Shaping a helical minibinder against an ArsR/SmtB family transcription factor

A leucine one residue from the end of the target chain offered a greasy foothold to which several binder side chains could reach at once. The target was an ArsR/SmtB family transcription factor from Bacillus, and the binder was a three-helix protein of 74 residues. All structures and binding outcomes described here came from calculation, not experiment.

Target sequence: MDELKKEAALLRVLAHPVRLRLLHVLIQSRQCTVTELFHILEVPKSTISQHLTILKSLDVVCSRRKGAEKLYQVHNKTVNRIIQILL

Starting binder: MFDVFEEYKYFLREMLRYAKNPKEYREFIKENESELRELVEVAKELLEKDGDKLDEDEYLILLAFIVMVEDYFQ

Structure prediction before any mutation:
């Protein structure tokens, strides 16, 4: 019972259409910068950055520096698995 | 032969497809509200009564469906 509630709370990250689309693109592309996400999603970079900050604080995504930009990818295995099933 | 799991995947894929346009996402959910609510109740019953018998993918798909649909309506 408590495990279902814990997983459900984590999965609320999927309940926002911008975050859902962002996670889908990250999983399909394996990794993206904010600029790449901007061109794919056609959502303002500031909105993308805000959602990535939320996702990073929840350990759903991680980032690493590549030159002047950060590369983001999905870190959480449960989120990754759900999106992969839908592909 | 019908696969109930495929019906949940169908609606999740549609939600993913409409996610690029928040207005279309909202419209899709609203137009299918009764079906989505019924499917949520079926999914909750499956998790409660047969959760141990579901494989991992079935479990995750049902849980994701419940969370995403209920969050929208509440």
């Amino acid at each position: 019972m408590d495990e279902l509630k814990k997983e459900a709370a984590l999965l609320r990250v999927l309940a926002h259409p911008v975050r859902l689309r962002l996670l889908h693109v990250l999983i399909q592309s394996r990794q993206c910068t904010v600029t790449e996400l901007f061109h794919i999603l056609e959502v303002p970079k500031s909105t993308i950055s805000q959602h990535l900050t939320i996702l990073k604080s929840l350990d759903v995504v991680c980032s690493r520096r590549k030159g002047a930009e950060k590369l983001y990818q999905v870190h959480n295995k449960t989120v990754n698995r759900i999106i992969q099933i839908l592909l | 032969m019908f696969d109930v799991f495929e019906e949940y995947k169908y609606f999740l894929r549609e939600m993913l497809r409409y996610a690029k346009n928040p207005k279309e996402y909202r419209e899709f959910i609203k137009e299918n509200e009764s079906e989505l609510r019924e499917l949520v109740e079926v999914a909750k019953e499956l998790l409660e009564k047969d959760g141990d018998k579901l494989d991992e993918d079935e479990y995750l798909i049902l849980l994701a469906f419940i969370v995403m649909v209920e969050d929208y309506f509440q």

That leucine, target L86, lay against K9, L12 and R13 of the binder's first helix, which continued past target P17, L20, R21 and H24. The binder's third helix spanned a largely hydrophobic surface that included target L4, L11, L14, I82 and I85, with the charged E7, R12 and R81 alongside. Each variant was compared with the parent sequence, meaning the best design up to that point. Mutations always refer to the binder.

F5Y+L62M improved predicted binding. The new tyrosine only grazed target I85, and position 62 made no lasting contact before or after. Binder K9 also stopped packing on target L86, and binder Y59 on target E7, so the contacts offered little explanation for the gain. This variant became the parent sequence.

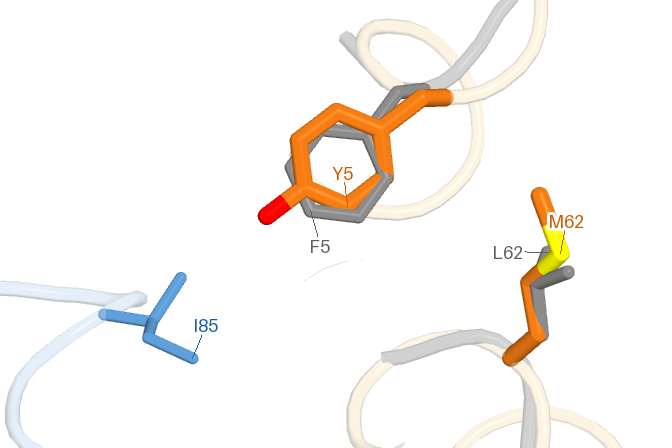
F5Y+L62M with target I85, showing old side chains in gray, new ones in orange and target residues in blue. Here and below, any dashes link polar atoms that lie close in one sampled model; the text counts only contacts that most of the models share.

R13K+D71N underperformed in silico and was dropped. Binder R13 had hydrogen-bonded to the backbone of target I85 and L86, whereas lysine, lacking the broad guanidinium group, kept only the packing on L86. N71 still touched target A15 but lost the aspartate's salt bridge to target R12. Either loss could have been responsible.

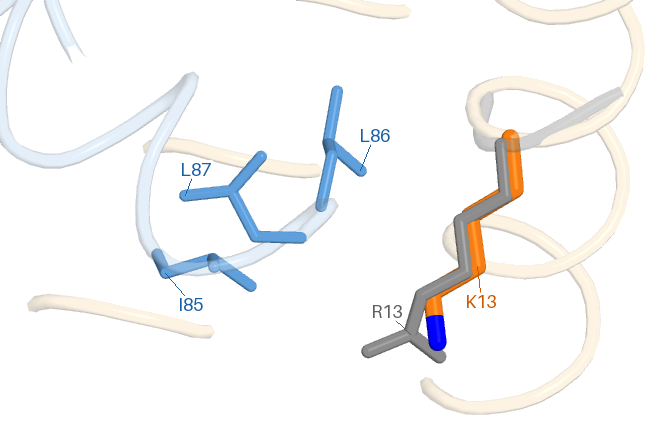
R13K beside target I85, L86 and L87.

K20Q+D71I was strongly disfavored by the calculation, and no reliable bound arrangement emerged. In the parent sequence, binder K20 lay against target R21 and D71 paired with target R12. A branched hydrocarbon may have been a poor neighbor for that arginine, but the mutations were not tested separately. Neither was kept.

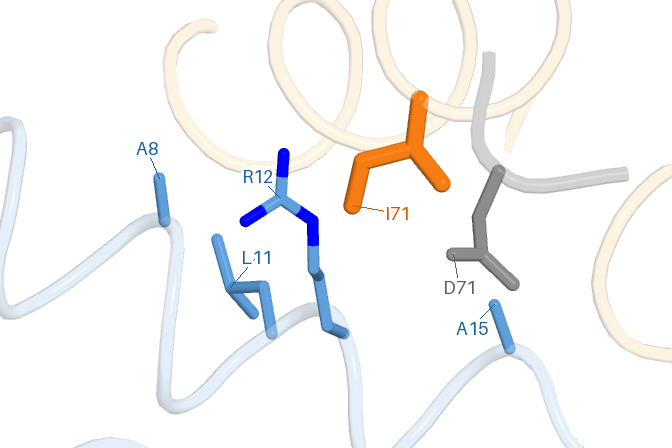
D71I with target A8, L11, R12 and A15.

L12S+R13I+A19M+V67P was expected to be a much weaker binder and could not be placed on the target with confidence. It altered two side chains that had covered target L86, and enlarged an alanine nestled against target P17 and R21. It also replaced the valine facing target A8, L11 and R12 with proline, which lacks the amide hydrogen a helix needs. With so many plausible causes, none could be singled out.

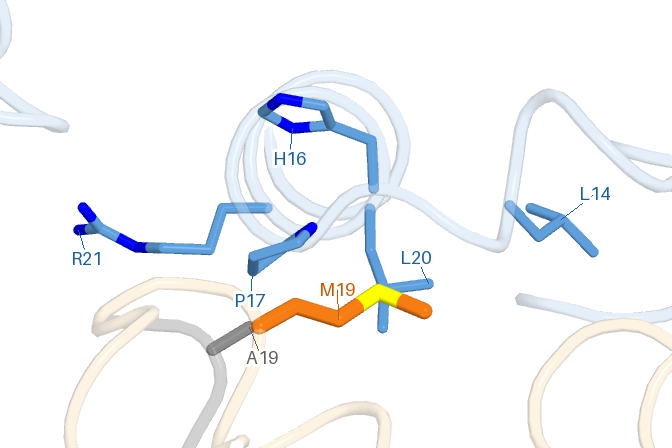
A19M laid onto the earlier design's pose, near target L14, H16, P17, L20 and R21.

K9I+D71N outperformed the parent sequence in silico and replaced it. Binder K9 had packed on target I85, while isoleucine only brushed I85 and L86. N71 again kept target A15 and gave up the salt bridge to target R12. The contacts did not account for the gain, but the salt bridge was evidently dispensable here, which pointed to R13K as the likelier liability in the earlier pair.

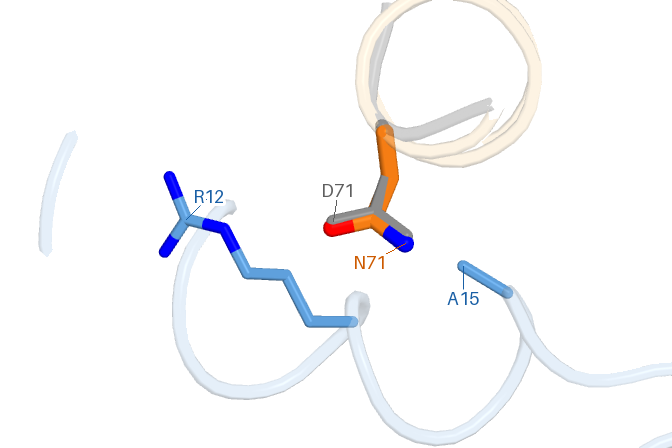
D71N beside target R12 and A15.

S34R+D50R+Y59R+M68I was predicted to strengthen binding and was carried forward. Binder Y59 had packed on target L4 and hydrogen-bonded to target E7; arginine formed a salt bridge with E7 instead. I68 retained the methionine's contacts with target L14 and A15 but no longer reached L20. Positions 34 and 50 stayed clear of the target. The new charge pair was a plausible source of the gain, although binder E56 now sat near the like-charged E7.

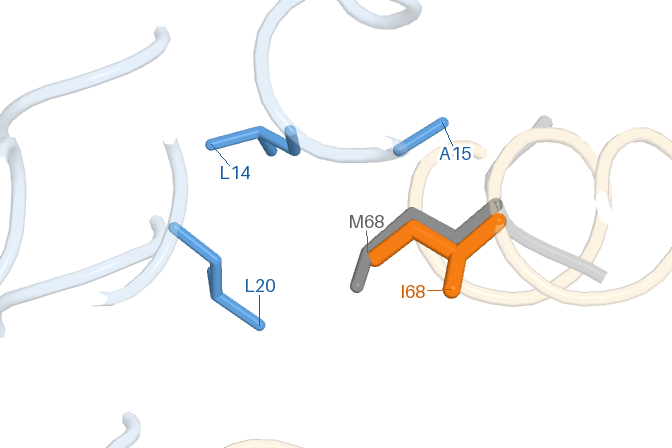
M68I with target L14, A15 and L20.

L12V+Y25L+D57E+L60R sharply reduced predicted binding, leaving no trustworthy model of the complex, and was discarded. Binder L60 had rested on target T78, R81 and I82, while D57 formed a salt bridge with R81. An arginine at 60 would bring positive charge next to R81, perhaps the most serious problem. The smaller side chains facing target L86 and P17, at binder positions 12 and 25, may also have mattered.

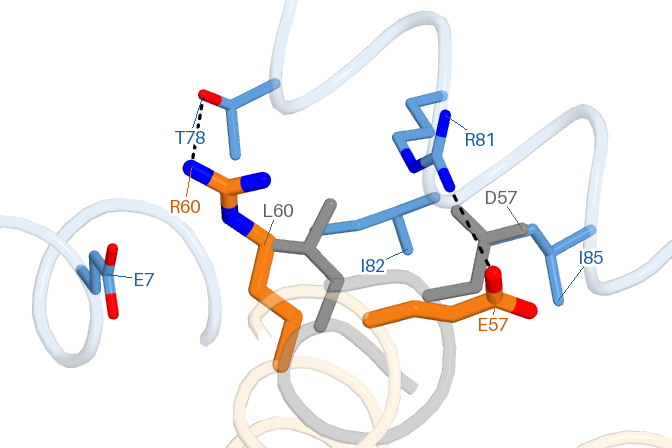
L60R+D57E with target E7, T78, R81, I82 and I85.

V67D+I68Y fell far below the parent sequence in silico and was set aside. D67 gained a salt bridge to target R12 and touched target A9, but lost the valine's packing on A8 and L11. Y68 lay on target L11, R12 and A15 and no longer on L14. The whole binder shifted: its L16 left target H24, its A19 left target P17, and its R13 lost a hydrogen bond to the backbone of target L87. A new salt bridge apparently could not make up for disturbing the hydrophobic fit.

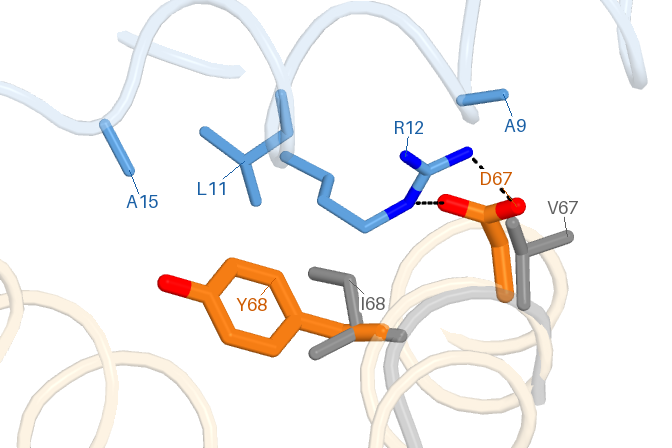
V67D+I68Y with target A9, L11, R12 and A15, the old binder laid onto the new pose.

F11Y+N21S+P22V+R26N was favored by the calculation and became the parent sequence. None of the original residues had held a stable contact with the target. Of the replacements only V22 did, packing on target P17 alongside binder A19 and Y25. The extra hydrophobic cover on the proline ring may have helped, though effects of the other mutations on the binder's own fold could not be excluded.

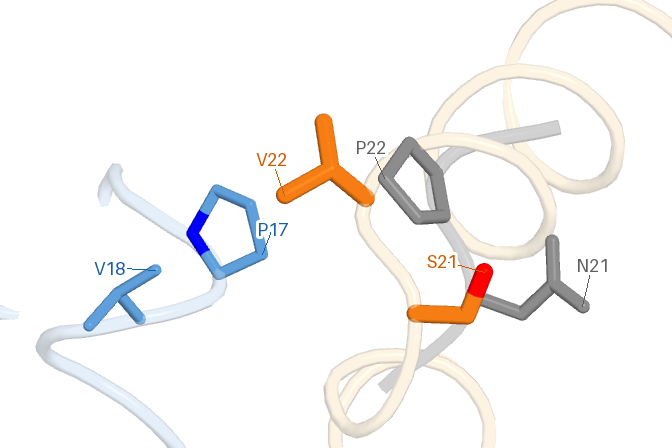
P22V+N21S near target P17 and V18.

L12Q+Y25N was predicted to weaken binding greatly and was not retained. Q12 still lay against target L86, but offered a polar amide where leucine had offered hydrocarbon. N25 scarcely reached target P17, on which the tyrosine had packed, and binder R13 lost its hydrogen bond to target L87. Both mutations seemed to make a poorer match for a nonpolar partner.

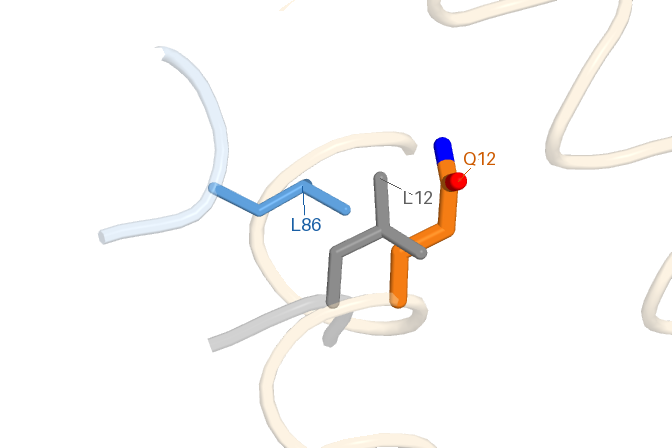
L12Q against target L86.

A19M+A64I left predicted binding much reduced, and the parent sequence stood. M19 touched target R21 as well as P17, while position 64 moved from target I82 to L14. Binder E56 gained a salt bridge to target R81, but binder L16 lost target H24 and binder Y25 lost P17. This rearrangement suggested that at least one of the alanines occupied a space too tight for a larger side chain.

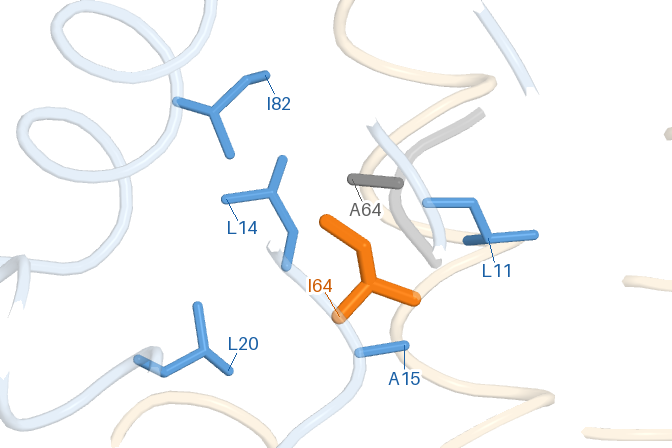
A64I among target L11, L14, A15, L20 and I82.

I9K+E14Q+K30R+V67I left predicted binding essentially unchanged and was not adopted. I67 packed on target A8, L11 and R12 just as valine had, consistent with room for one more carbon. The restored K9 touched target I85, and positions 14 and 30 remained off the interface. Binder R13 lost its bond to target L87 and binder L63 its contact with target L4, with no evident net cost.

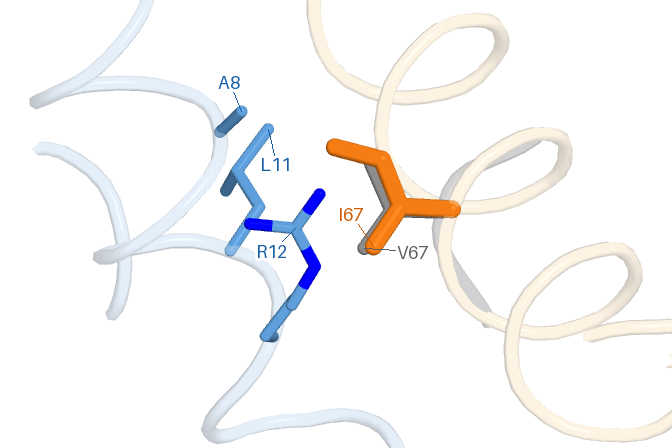
V67I against target A8, L11 and R12.

L16A+R59H+L63I+V67F underperformed by a wide margin in silico, and its position on the target was uncertain. Alanine removed most of the side chain that had covered target L20 and H24, and histidine, usually neutral, was a poor substitute for the arginine paired with target E7. The remaining mutations changed the branching and bulk presented to target L11. Any of these could have contributed, and all were dropped.

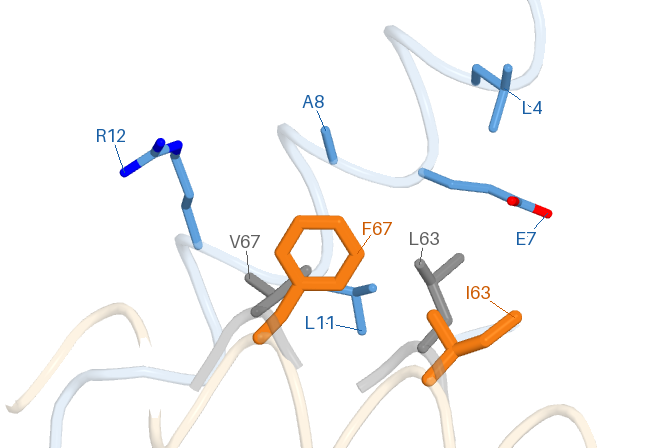
V67F+L63I with target L4, E7, A8, L11 and R12.

E41R+L46I was neither favored nor disfavored to any clear degree. Both positions lay in the binder's second helix and had no persistent target contact in either form, which probably explained why even a charge reversal made little difference. The parent sequence was kept.

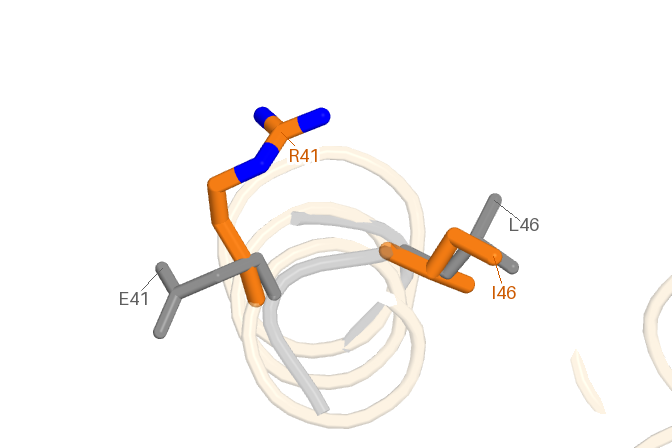
E41R+L46I, with no target residue close enough to be drawn.

L12M+L60F+I61V+A64K was heavily disfavored by the calculation, gave no dependable complex and was discarded. Binder L12 and I61 had packed on target L86, and binder L60 and A64 on target I82. A long, charged lysine in the alanine's hydrophobic niche was an obvious suspect, but the larger ring at 60 and the changes around L86 were not isolated.

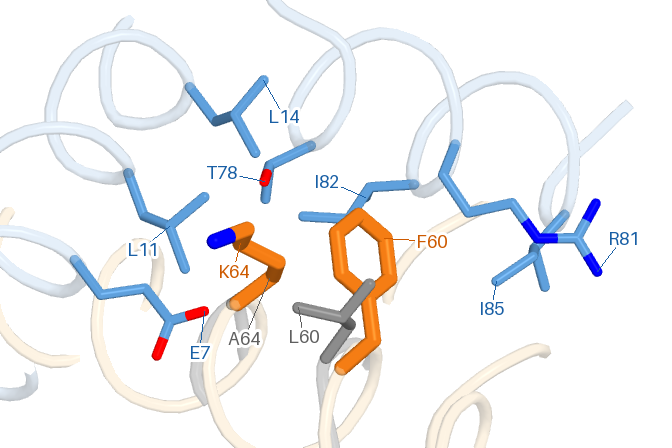
L60F+A64K laid onto the earlier design's pose, near target L11, L14, T78, R81, I82 and I85.

L16W+Y25S+L63V+I68V was expected to bind far more weakly and was not taken forward. W16 kept target L20 and H24 and reached I83 and L86 as well, and S25 still touched target P17. However, V63 lost target L4 and E7 while picking up A8, and V68 lost target L14. Binder K20 and A64 also parted from target R21 and I82. The tryptophan may have wedged the surfaces apart, or the smaller residues may have left gaps.

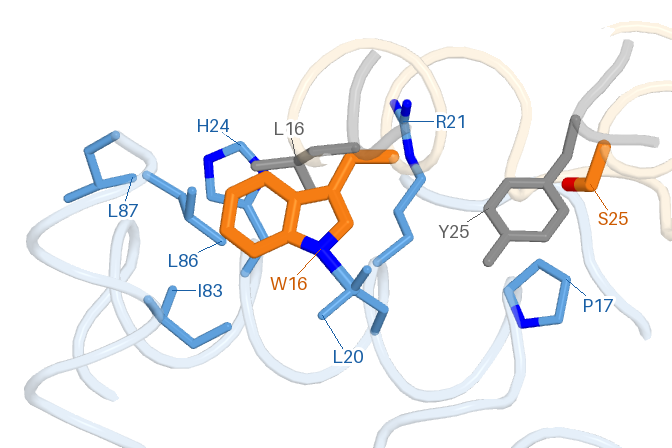
L16W+Y25S with target P17, L20, R21, H24, I83, L86 and L87.

R13A+L60K greatly reduced predicted binding and was also dropped. A13 made only glancing contact with target L86 and could not supply the arginine's hydrogen bonds to the backbone of I85, L86 and L87. K60 touched target T78 and I82 but no longer packed on R81, whose charge it shared, and binder I61 lost target L86. The result echoed the earlier variants that replaced R13 or L60, although neither position was ever changed alone.

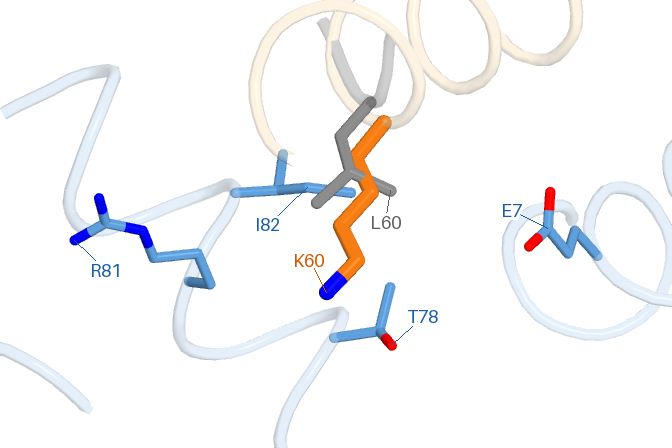
L60K with target E7, T78, R81 and I82.

The best design was therefore the one produced by F11Y+N21S+P22V+R26N, which also carried F5Y+L62M, K9I+D71N and S34R+D50R+Y59R+M68I. It was expected to be a much stronger binder than the starting design, and its interface was modelled with confidence.

Final binder: MFDVYEEYIYYLREMLRYAKSVKEYNEFIKENERELRELVEVAKELLEKRGDKLDEDERLIMLAFIVIVENYFQ

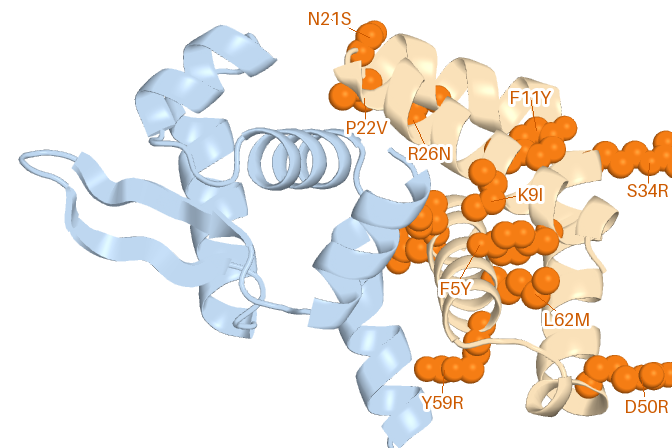
The final complex, with the target in pale blue, the binder in pale orange and side chains that differ from the start as orange spheres.

Since mutations came in groups, the preferences of individual positions remained inferences. The predictions favored closely fitted hydrophobic side chains on the binder: L12 and I61 against target L86, L16 against L20 and H24, L60 and a small A64 against I82, L63 and valine or isoleucine at 67 against L11, and I68 against L14 and A15. Target P17 was best covered by binder A19, V22 and Y25. Around this core, the favored design placed R13 on the backbone at the target's C-terminus, D57 opposite target R81 and R59 opposite target E7, while a neutral asparagine sufficed at 71.

The calculations disfavored variants that replaced R13, put positive charge at binder position 60 or 64, made 12, 25 or 67 small and polar or otherwise cost them their hydrophobic fit, introduced proline into the third helix, or added much bulk at 16, 19, 64, 67 or 68. Across the series, the predictions favored preserving the snug nonpolar core and adding complementary contacts at its edges.